# Mutations in a minibinder directed at a UspA domain-containing protein

The target was a UspA domain-containing protein from unclassified Candidatus Bathyarchaeota.

Target sequence: MYLDRSVFLRSNILIAIDGSEIGWKALNWAFKFAKSMGSDIVIIHVAPPGFTIKQVVNATCEAPISIVPEPPECVKERILKVLEVLEEARRRAEEVGLKVDFVLRHGDPSREIVKETSKGYSLVIIGHRGFSKHRFGLGSIAEKIVREAQCSVFVVK

Starting binder sequence: MKLSFRFKGFNFEIEGTKEGDKFKFKLKIDNGDGEEEEFEVVSKNLEKAEAFASLLIALYLSQ

Structure prediction before any mutation:
């Protein structure tokens, strides 16, 4: 089988991860695609609504007064989960010798990922679902990305 | 369009459809021991959809 690399134009590959098993499987395929294409990888993770990147960075926060309360325990747990996902992705990239960039967004995953696809990516790679228990076809997040992404979409099922 | 073939011990099923302005290739790859993996490639550009689907097949066979 023969592949003409000129079709890909050496654009970046976007890979969305959420910490699920299918998300990690999709990341492994993203590594294979990137190596074959000579492309760079941008890993996007969309953190749950209800905290900002400032909250993640300020987890050891120097909040000077009672007006900025300590984050609730559930927010701290979410921050730690985000950091664990990003660190695991970084470790996997190192294992395969790839330099990757990270994009952390917050809000609705499908909306944020679709917005990111408008930034000149050749391909976005996603799992067919995240932690959802839907058994038929694509999960709602993946379905919206397939419908609305501004680049080609590769779905790992 | 639907294509089925066997190569190097794997069964490949590839189904191509057009949905609106997008070309979709569904790929099922079965190694004959009951394990089946499924993938989808979607693009507004048919050449890109075909290229990414072909790349998947090449990468799968090189494992």
């Amino acid at each position: 089988m023969y592949l003409d690399r000129s079709v890909f134009l050496r654009s970046n590959i976007l890979i969305a991860i959420d910490g699920s098993e299918i998300g990690w499987k999709a990341l492994n395929w993203a590594f294979k695609f990137a190596k074959s294409m000579g492309s760079d990888i941008v890993i996007i993770h969309v953190a749950p609504p209800g905290f900002t990147i400032k909250q993640v960075v300020n987890a050891t926060c120097e909040a000077p007064i009672s007006i900025v309360p300590e984050p609730p325990e559930c927010v701290k747990e979410r921050i730690l989960k985000v950091l664990e996902v990003l660190e695991e992705a970084r470790r996997r990239a190192e294992e395969v010798g790839l330099k990757v960039d990270f994009v952390l967004r917050h809000g609705d995953p499908s909306r944020e990922i679709v917005k990111e696809t408008s930034k000149g990516y050749s391909l976005v790679i996603i799992g067919h679902r995240g932690f959802s228990k839907h058994r038929f076809g694509l999960g709602s997040i993946a379905e919206k990305i397939v419908r609305e992404a501004q680049c080609s979409v590769f779905v790992v099922k | 369009m639907k294509l089925s073939f066997r190569f190097k011990g794997f069964n490949f099923e590839i189904e191509g459809t057009k949905e609106g302005d997008k070309f979709k290739f569904k790929l099922k790859i079965d190694n004959g021991d009951g394990e089946e993996e499924e993938f989808e490639v979607v693009s507004k550009n048919l050449e890109k959809a075909e290229a990414f689907a072909s790349l998947l097949i090449a990468l799968y066979l090189s494992q």

All structures and outcomes described here were computed, and none rests on a binding measurement.

## K26N

The K26N mutation, in the binder's third strand, was predicted to be beneficial. Lys26 had made no lasting contact with the target, whereas Asn26 formed a hydrogen bond with target Lys157. A neutral amide was probably a more suitable neighbour for that lysine than another positive charge. This mutant became the working design.

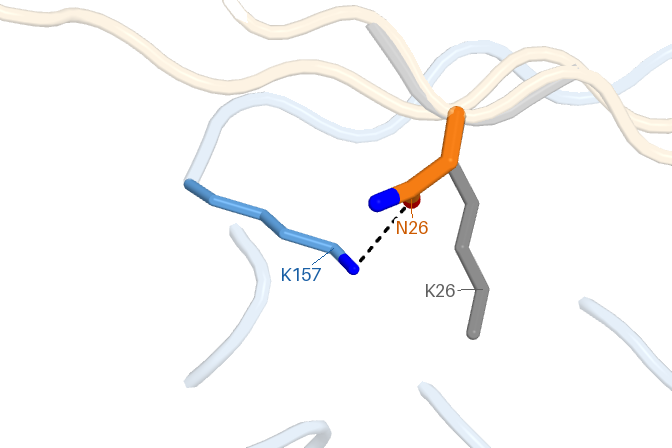
K26N beside target Lys157, with the old side chain in gray, the new one in orange and target residues in blue. Dashes in these pictures mark polar contacts in a single prediction; the text follows the consensus of the predictions, so the two can differ.

## E40T/E47Y

The E40T/E47Y mutant was a poorer predicted binder than the working design. In the binder's fourth strand, Thr40 preserved the backbone pairing with target Val155, but the glutamate's salt bridge to target Lys157 gave way to a hydrogen bond. Position 47, in the binder's helix, stayed clear of the target, while binder Ser54 gained a contact with target Met1. The lost charge pair was a plausible cause, although the mutations were not separated.

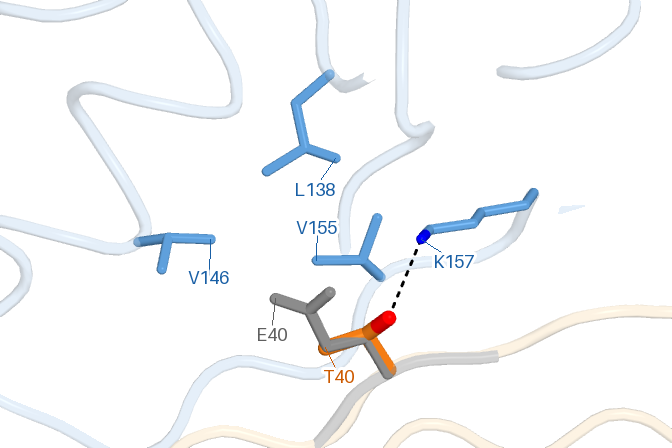
E40T with target Leu138, Val146, Val155 and Lys157.

## V41M

V41M came out behind in the prediction. Methionine lay against target Phe154 as valine had, so the longer side chain brought the fourth strand no new partner. Elsewhere, binder Gln63 lost its hydrogen bond to target Lys32. The local contacts did not explain the decline.

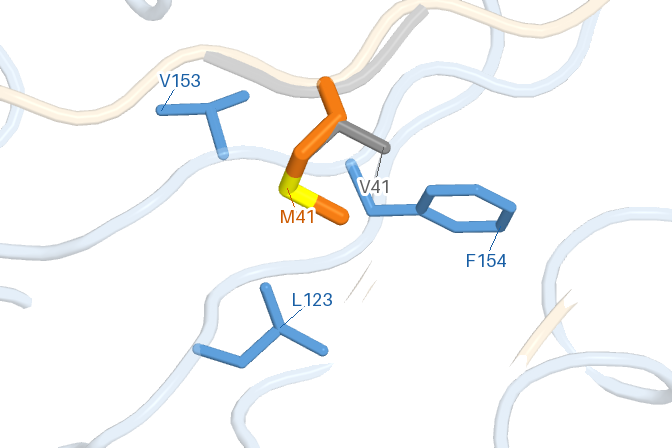
V41M with target Leu123, Val153 and Phe154.

## E40K/V42A/E47Q

The E40K/V42A/E47Q mutant was predicted to bind far worse, and it could not be placed reliably on the target. Binder Glu40 had formed a salt bridge with target Lys157, while binder Val42 had rested against target Val146 and paired its backbone with target Val153. Charge reversal at 40 and a smaller side chain at 42 could each have undermined this strand pairing. Their effects could not be distinguished from that of replacing Glu47, which had lacked a stable partner.

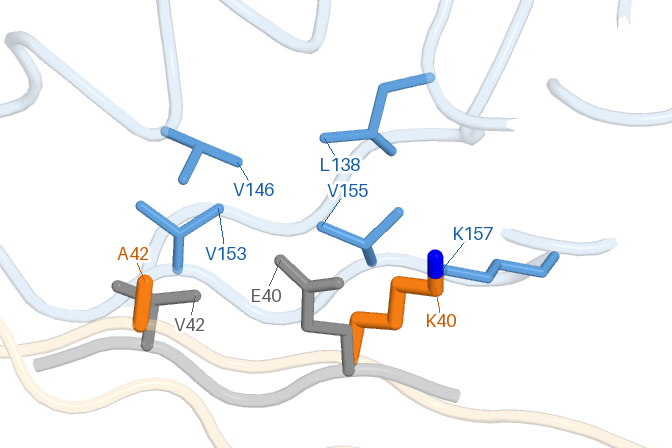
E40K and V42A, superimposed on the earlier design's pose, with target Val146, Val153, Val155 and Lys157.

## N26W

N26W was predicted to be deleterious. The binder's asparagine had hydrogen-bonded to target Lys157, which the tryptophan only grazed. A large aromatic ring apparently offered too little to replace that polar interaction, and Asn26 was retained.

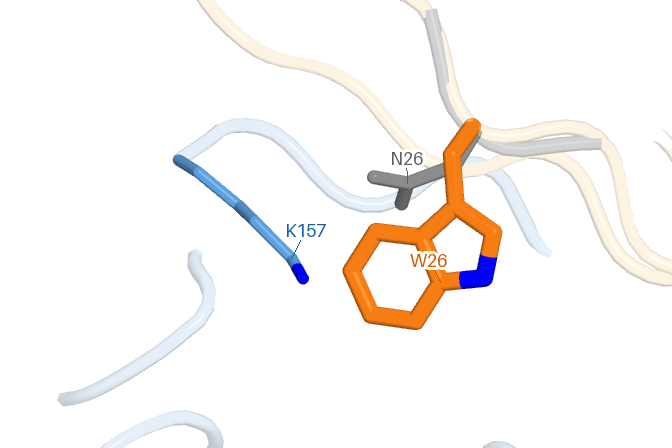
N26W beside target Lys157.

## E37K/E47N

The E37K/E47N mutant ranked far worse, with no dependable model of the complex. Glu37, in the binder's fourth strand, had formed a salt bridge with target Lys25, whereas Glu47 had not engaged the target. The charge reversal at 37 was therefore the likelier cause, though this mutant alone could not establish it.

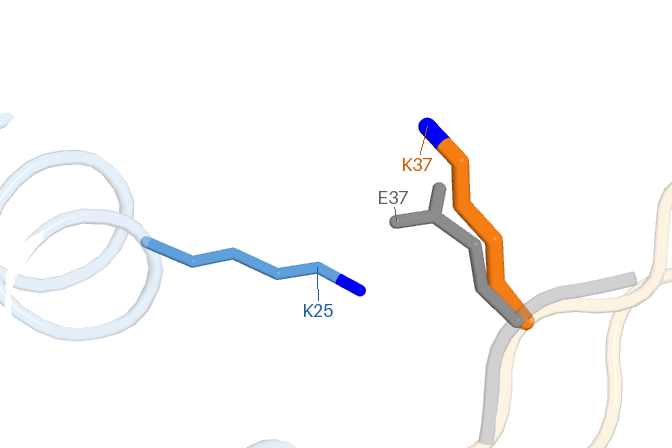
E37K, superimposed on the earlier design's pose, beside target Lys25.

## E37K

On its own, E37K was also predicted to be strongly deleterious, and the binding arrangement was again uncertain. This mutation was thus sufficient for a large loss without E47N. A lysine here probably turned the attraction to target Lys25 into repulsion.

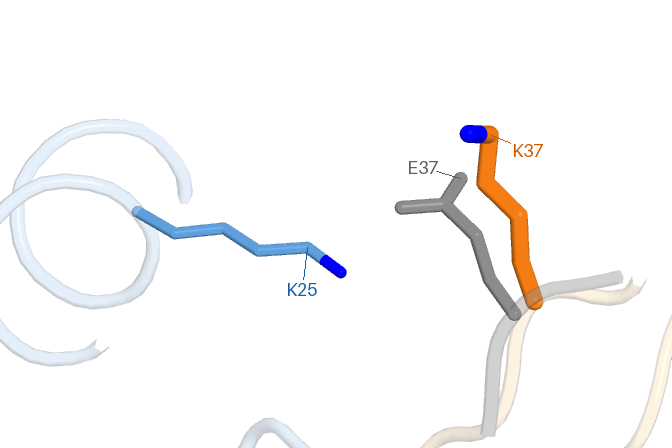
The single mutation E37K, overlaid on the earlier design's pose, with target Lys25.

## E37D/E40D

The E37D/E40D mutant was a better predicted binder and became the working design. Both acidic side chains were shortened by a methylene group, yet binder Asp37 still formed a salt bridge with target Lys25, as did binder Asp40 with target Lys157. Asp40 kept the backbone pairing with target Val155 but no longer packed against Lys157. Binder Lys48 gained a contact with target Val7, and binder Lys24 came close to the similarly charged Lys157. The shorter acids may have held the same charge pairs with less flexibility to surrender.

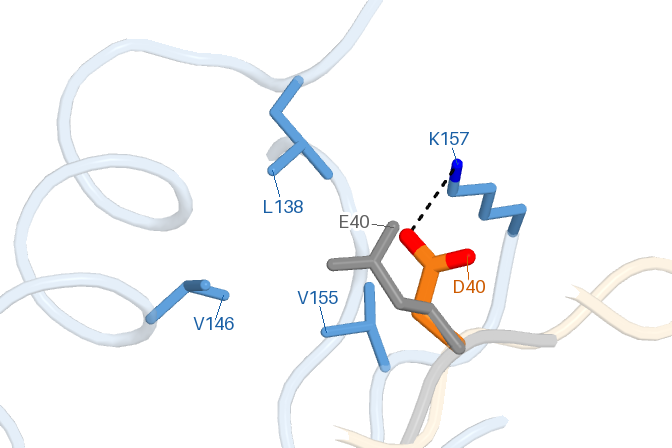
E40D with target Leu138, Val146, Val155 and Lys157.

## E47Q/S54T/Q63V

E47Q/S54T/Q63V came out far behind the working design in the prediction. The binder's helix positions 47 and 54 had no persistent target contact before or after. Its terminal Gln63, however, had lain against target Trp29 and hydrogen-bonded to target Lys32, and the short, nonpolar valine did neither. This was the most visible loss, but the other mutations may have contributed.

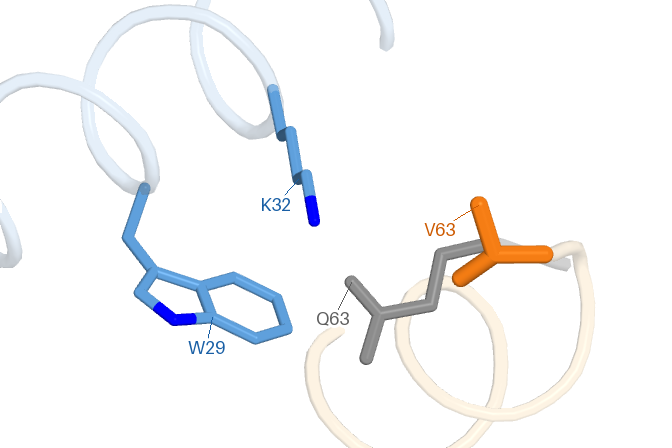
Q63V with target Trp29 and Lys32.

## D40E

The reversion D40E was predicted to bind worse. Binder Glu40 kept the backbone pairing with target Val155 and the salt bridge to target Lys157, and it also packed against that lysine. Lys157 regained a hydrogen bond from binder Asn26 and was no longer close to binder Lys24, while binder Lys48 lost contact with target Val7. These mostly favourable changes did not account for the result. The comparison nevertheless isolated a preference for Asp40 in this background, and the aspartate stayed.

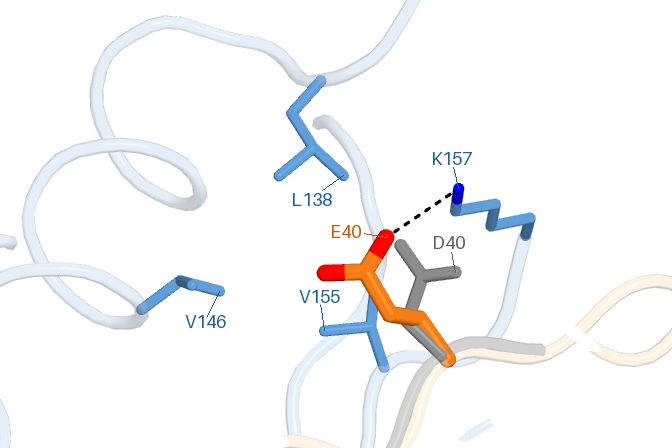
D40E with target Leu138, Val146, Val155 and Lys157.

## E38D/L55W/Q63R

The E38D/L55W/Q63R mutant was a far poorer predicted binder. In the binder's helix, Leu55 had contacted target Phe33 and Met37; tryptophan additionally reached target Leu3, Arg5 and Phe8 and hydrogen-bonded to target Ser36. However, binder Asp38 lost the salt bridge to target Lys157 while keeping its backbone pairing. Binder Arg63 gave up the glutamine's contacts with target Trp29 and Lys32 and placed a positive charge near the latter. These losses may have outweighed the broader contact, or the tryptophan may itself have been too bulky.

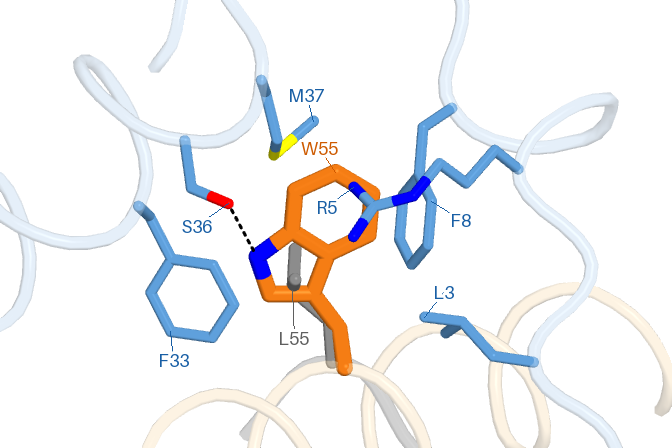
L55W among target Leu3, Arg5, Phe8, Phe33, Ser36 and Met37.

## K44R

K44R, in the loop preceding the binder's helix, was predicted to be neutral and was not adopted. Unlike the lysine, Arg44 hydrogen-bonded to the backbone of target Ala149. Binder Asp40 and Leu55 gained contacts with target Lys157 and Phe8, respectively, while binder Lys48 lost target Val7. A hydrogen bond from a flexible loop side chain may have offered little advantage over one to water.

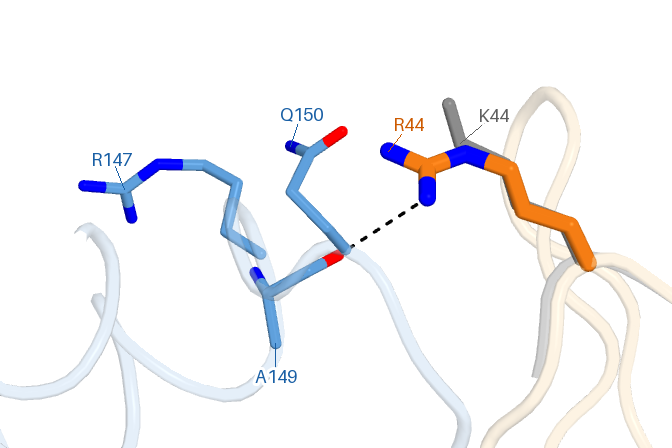
K44R with target Arg147, Ala149 and Gln150.

## F10P/K24R

The F10P/K24R mutant ranked worse than the working design. Position 10, in the binder's second strand, did not engage the target with either residue. Binder Arg24 remained a positive charge near target Lys157, and binder Asp40 gained packing against that lysine. The contacts offered no clear explanation, but proline lacks a backbone amide hydrogen and could have disturbed the binder's own sheet.

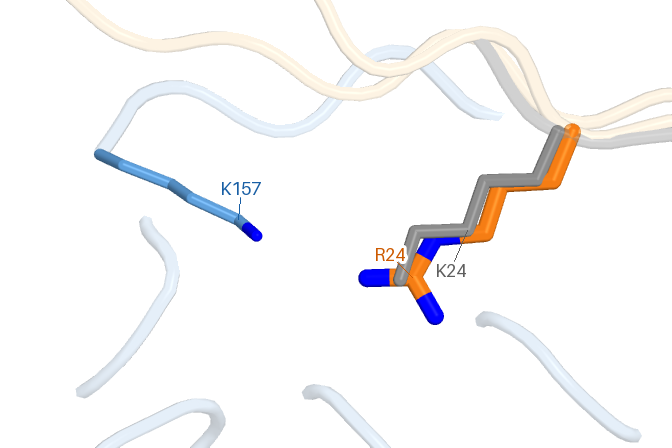
K24R beside target Lys157.

## D37N/L55Y

D37N/L55Y was predicted to be strongly deleterious. Binder Asn37 reduced the salt bridge with target Lys25 to a hydrogen bond. Binder Tyr55 retained the contacts with target Phe33 and Met37 and added hydrogen bonds to the backbone of target Ser36 and Met37. Meanwhile, binder Lys22 lost its hydrogen bonds to the backbone of target Val146 and Arg147, and binder Lys48 lost target Val7. The missing charge, a shift caused by the larger ring, or both could have been responsible.

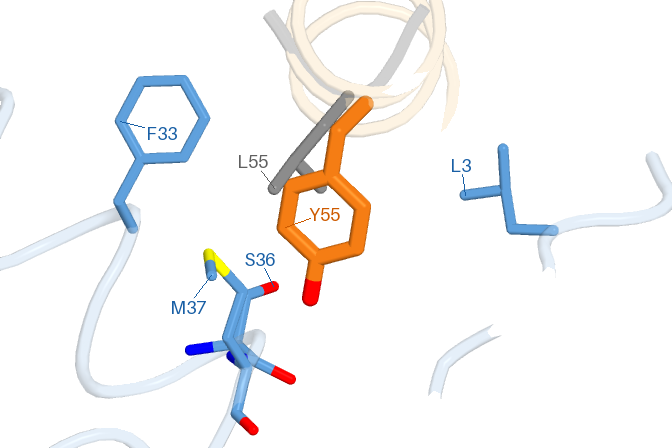
L55Y with target Leu3, Phe33, Ser36 and Met37.

## V41M/A58R/S62A

The V41M/A58R/S62A mutant came out ahead in the prediction and became the working design. Binder Met41 now reached target Phe33 as well as Phe154, and binder Leu56 also gained contact with Phe33. In the binder's helix, Arg58 only brushed target Met1 and Tyr2, and position 62 remained off the interface. Fuller packing around Phe33 may have helped, as may alanine's greater helix propensity relative to serine. Since V41M alone had been deleterious in an earlier background, the gain could not be assigned to methionine itself.

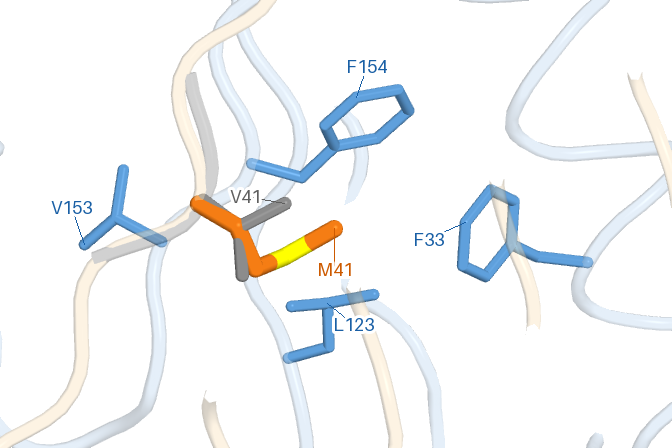
V41M with target Phe33, Leu123, Val153 and Phe154.

## K24R

K24R alone left the predicted binding essentially unchanged and was not carried forward. Binder Lys24 had no stable partner in the working design, and arginine made only marginal contact with target Val146, while binder Ala51 gained contact with target Phe8. The exchange conserved the charge at an apparently peripheral position.

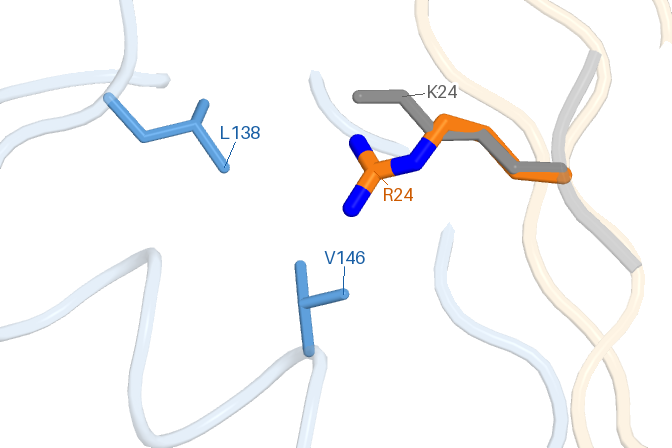
K24R with target Leu138 and Val146.

## K44R/N45S/A53S

The K44R/N45S/A53S mutant ranked about level with the working design, which was retained. Binder Arg44 again hydrogen-bonded to the backbone of target Ala149 without an evident benefit. Neither loop position 45 nor helix position 53 of the binder engaged the target before or after mutation.

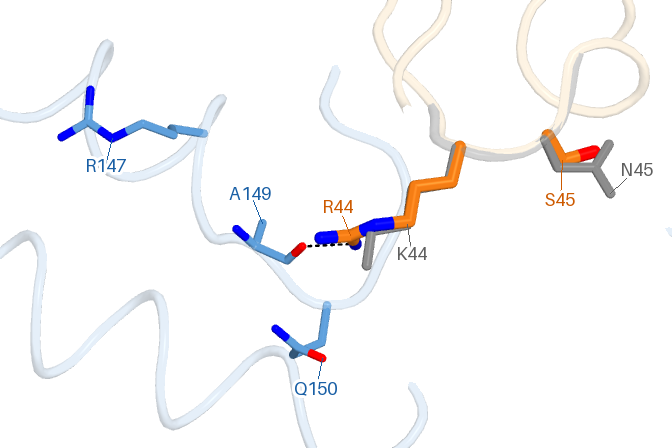
K44R and N45S with target Arg147, Ala149 and Gln150.

## F10P

F10P alone was predicted to bind far worse. Neither phenylalanine nor proline contacted the target, although binder Gln63 lost its packing against target Trp29. Disruption of the binder's fold was the likely cause, consistent with the smaller decline seen for F10P/K24R in an earlier background.

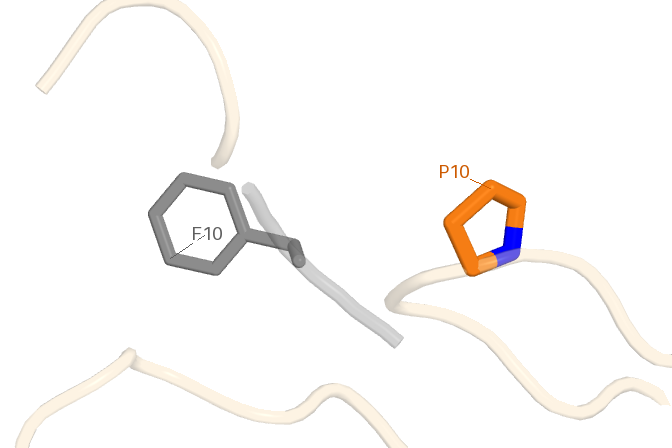
F10P, with the old binder superimposed on the new pose and no target residue near enough to be drawn.

## E47R

E47R was neutral in the prediction and was not kept. Binder Glu47 had been free of the target, and arginine made only slight contact with target Val7. Tolerance of a charge reversal suggested that this helix position contributed little to recognition.

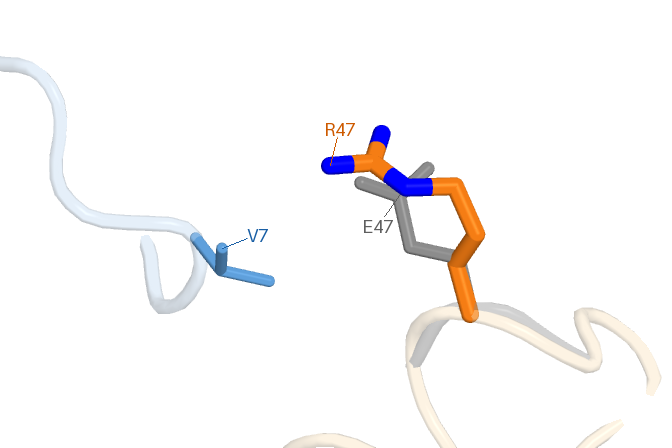
E47R beside target Val7.

## K26N/E37D/E40D/V41M/A58R/S62A

The best design overall carried K26N/E37D/E40D/V41M/A58R/S62A. It was predicted to bind far better than the starting design, and its interface was modelled with confidence.

Final binder sequence: MKLSFRFKGFNFEIEGTKEGDKFKFNLKIDNGDGEEDEFDMVSKNLEKAEAFASLLIRLYLAQ

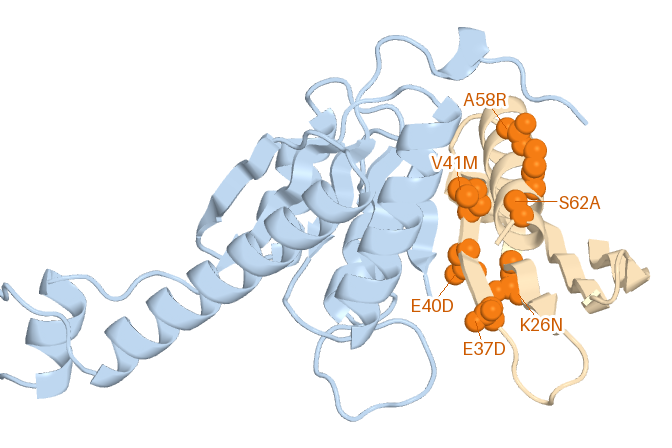
The final complex, with the target in pale blue, the binder in pale orange and side chains differing from the start as orange spheres.

The predictions favoured a binder whose fourth strand paired, through the backbone of residues 38, 40 and 42, with target Lys157, Val155 and Val153. Acidic side chains along this strand complemented the target's lysines: binder Asp37 met Lys25, and binder Glu38 and Asp40 met Lys157. Aspartate was preferred to glutamate at 40. At nearby binder position 26, asparagine ranked above lysine and tryptophan, although its hydrogen bond did not persist in the final model.

The favoured design also covered a largely hydrophobic surface. In the strand, binder Phe39, Met41 and Val42 together contacted target Trp29, Phe33, Val146, Phe154 and Val156, with methionine succeeding only alongside A58R/S62A. In the helix, binder Phe52 lay against target Phe8, Met37, Leu123 and Ser152, while binder Leu55, Leu56, Leu59 and Tyr60 covered the region around target Trp29 and Phe33. Polar side chains completed the interface, with binder Lys22, Ser43 and Gln63 hydrogen-bonding to the target's Val146 backbone, Ser152 and Lys32, respectively.

The predictions most clearly disfavoured lysine at binder position 37 and proline at 10. Mutants that removed the acid at 40, placed a large aromatic residue at 55 or replaced Gln63 also ranked worse, though always in combination with other mutations. Arginine at the peripheral positions 24, 44 and 47 was tolerated but brought no predicted gain.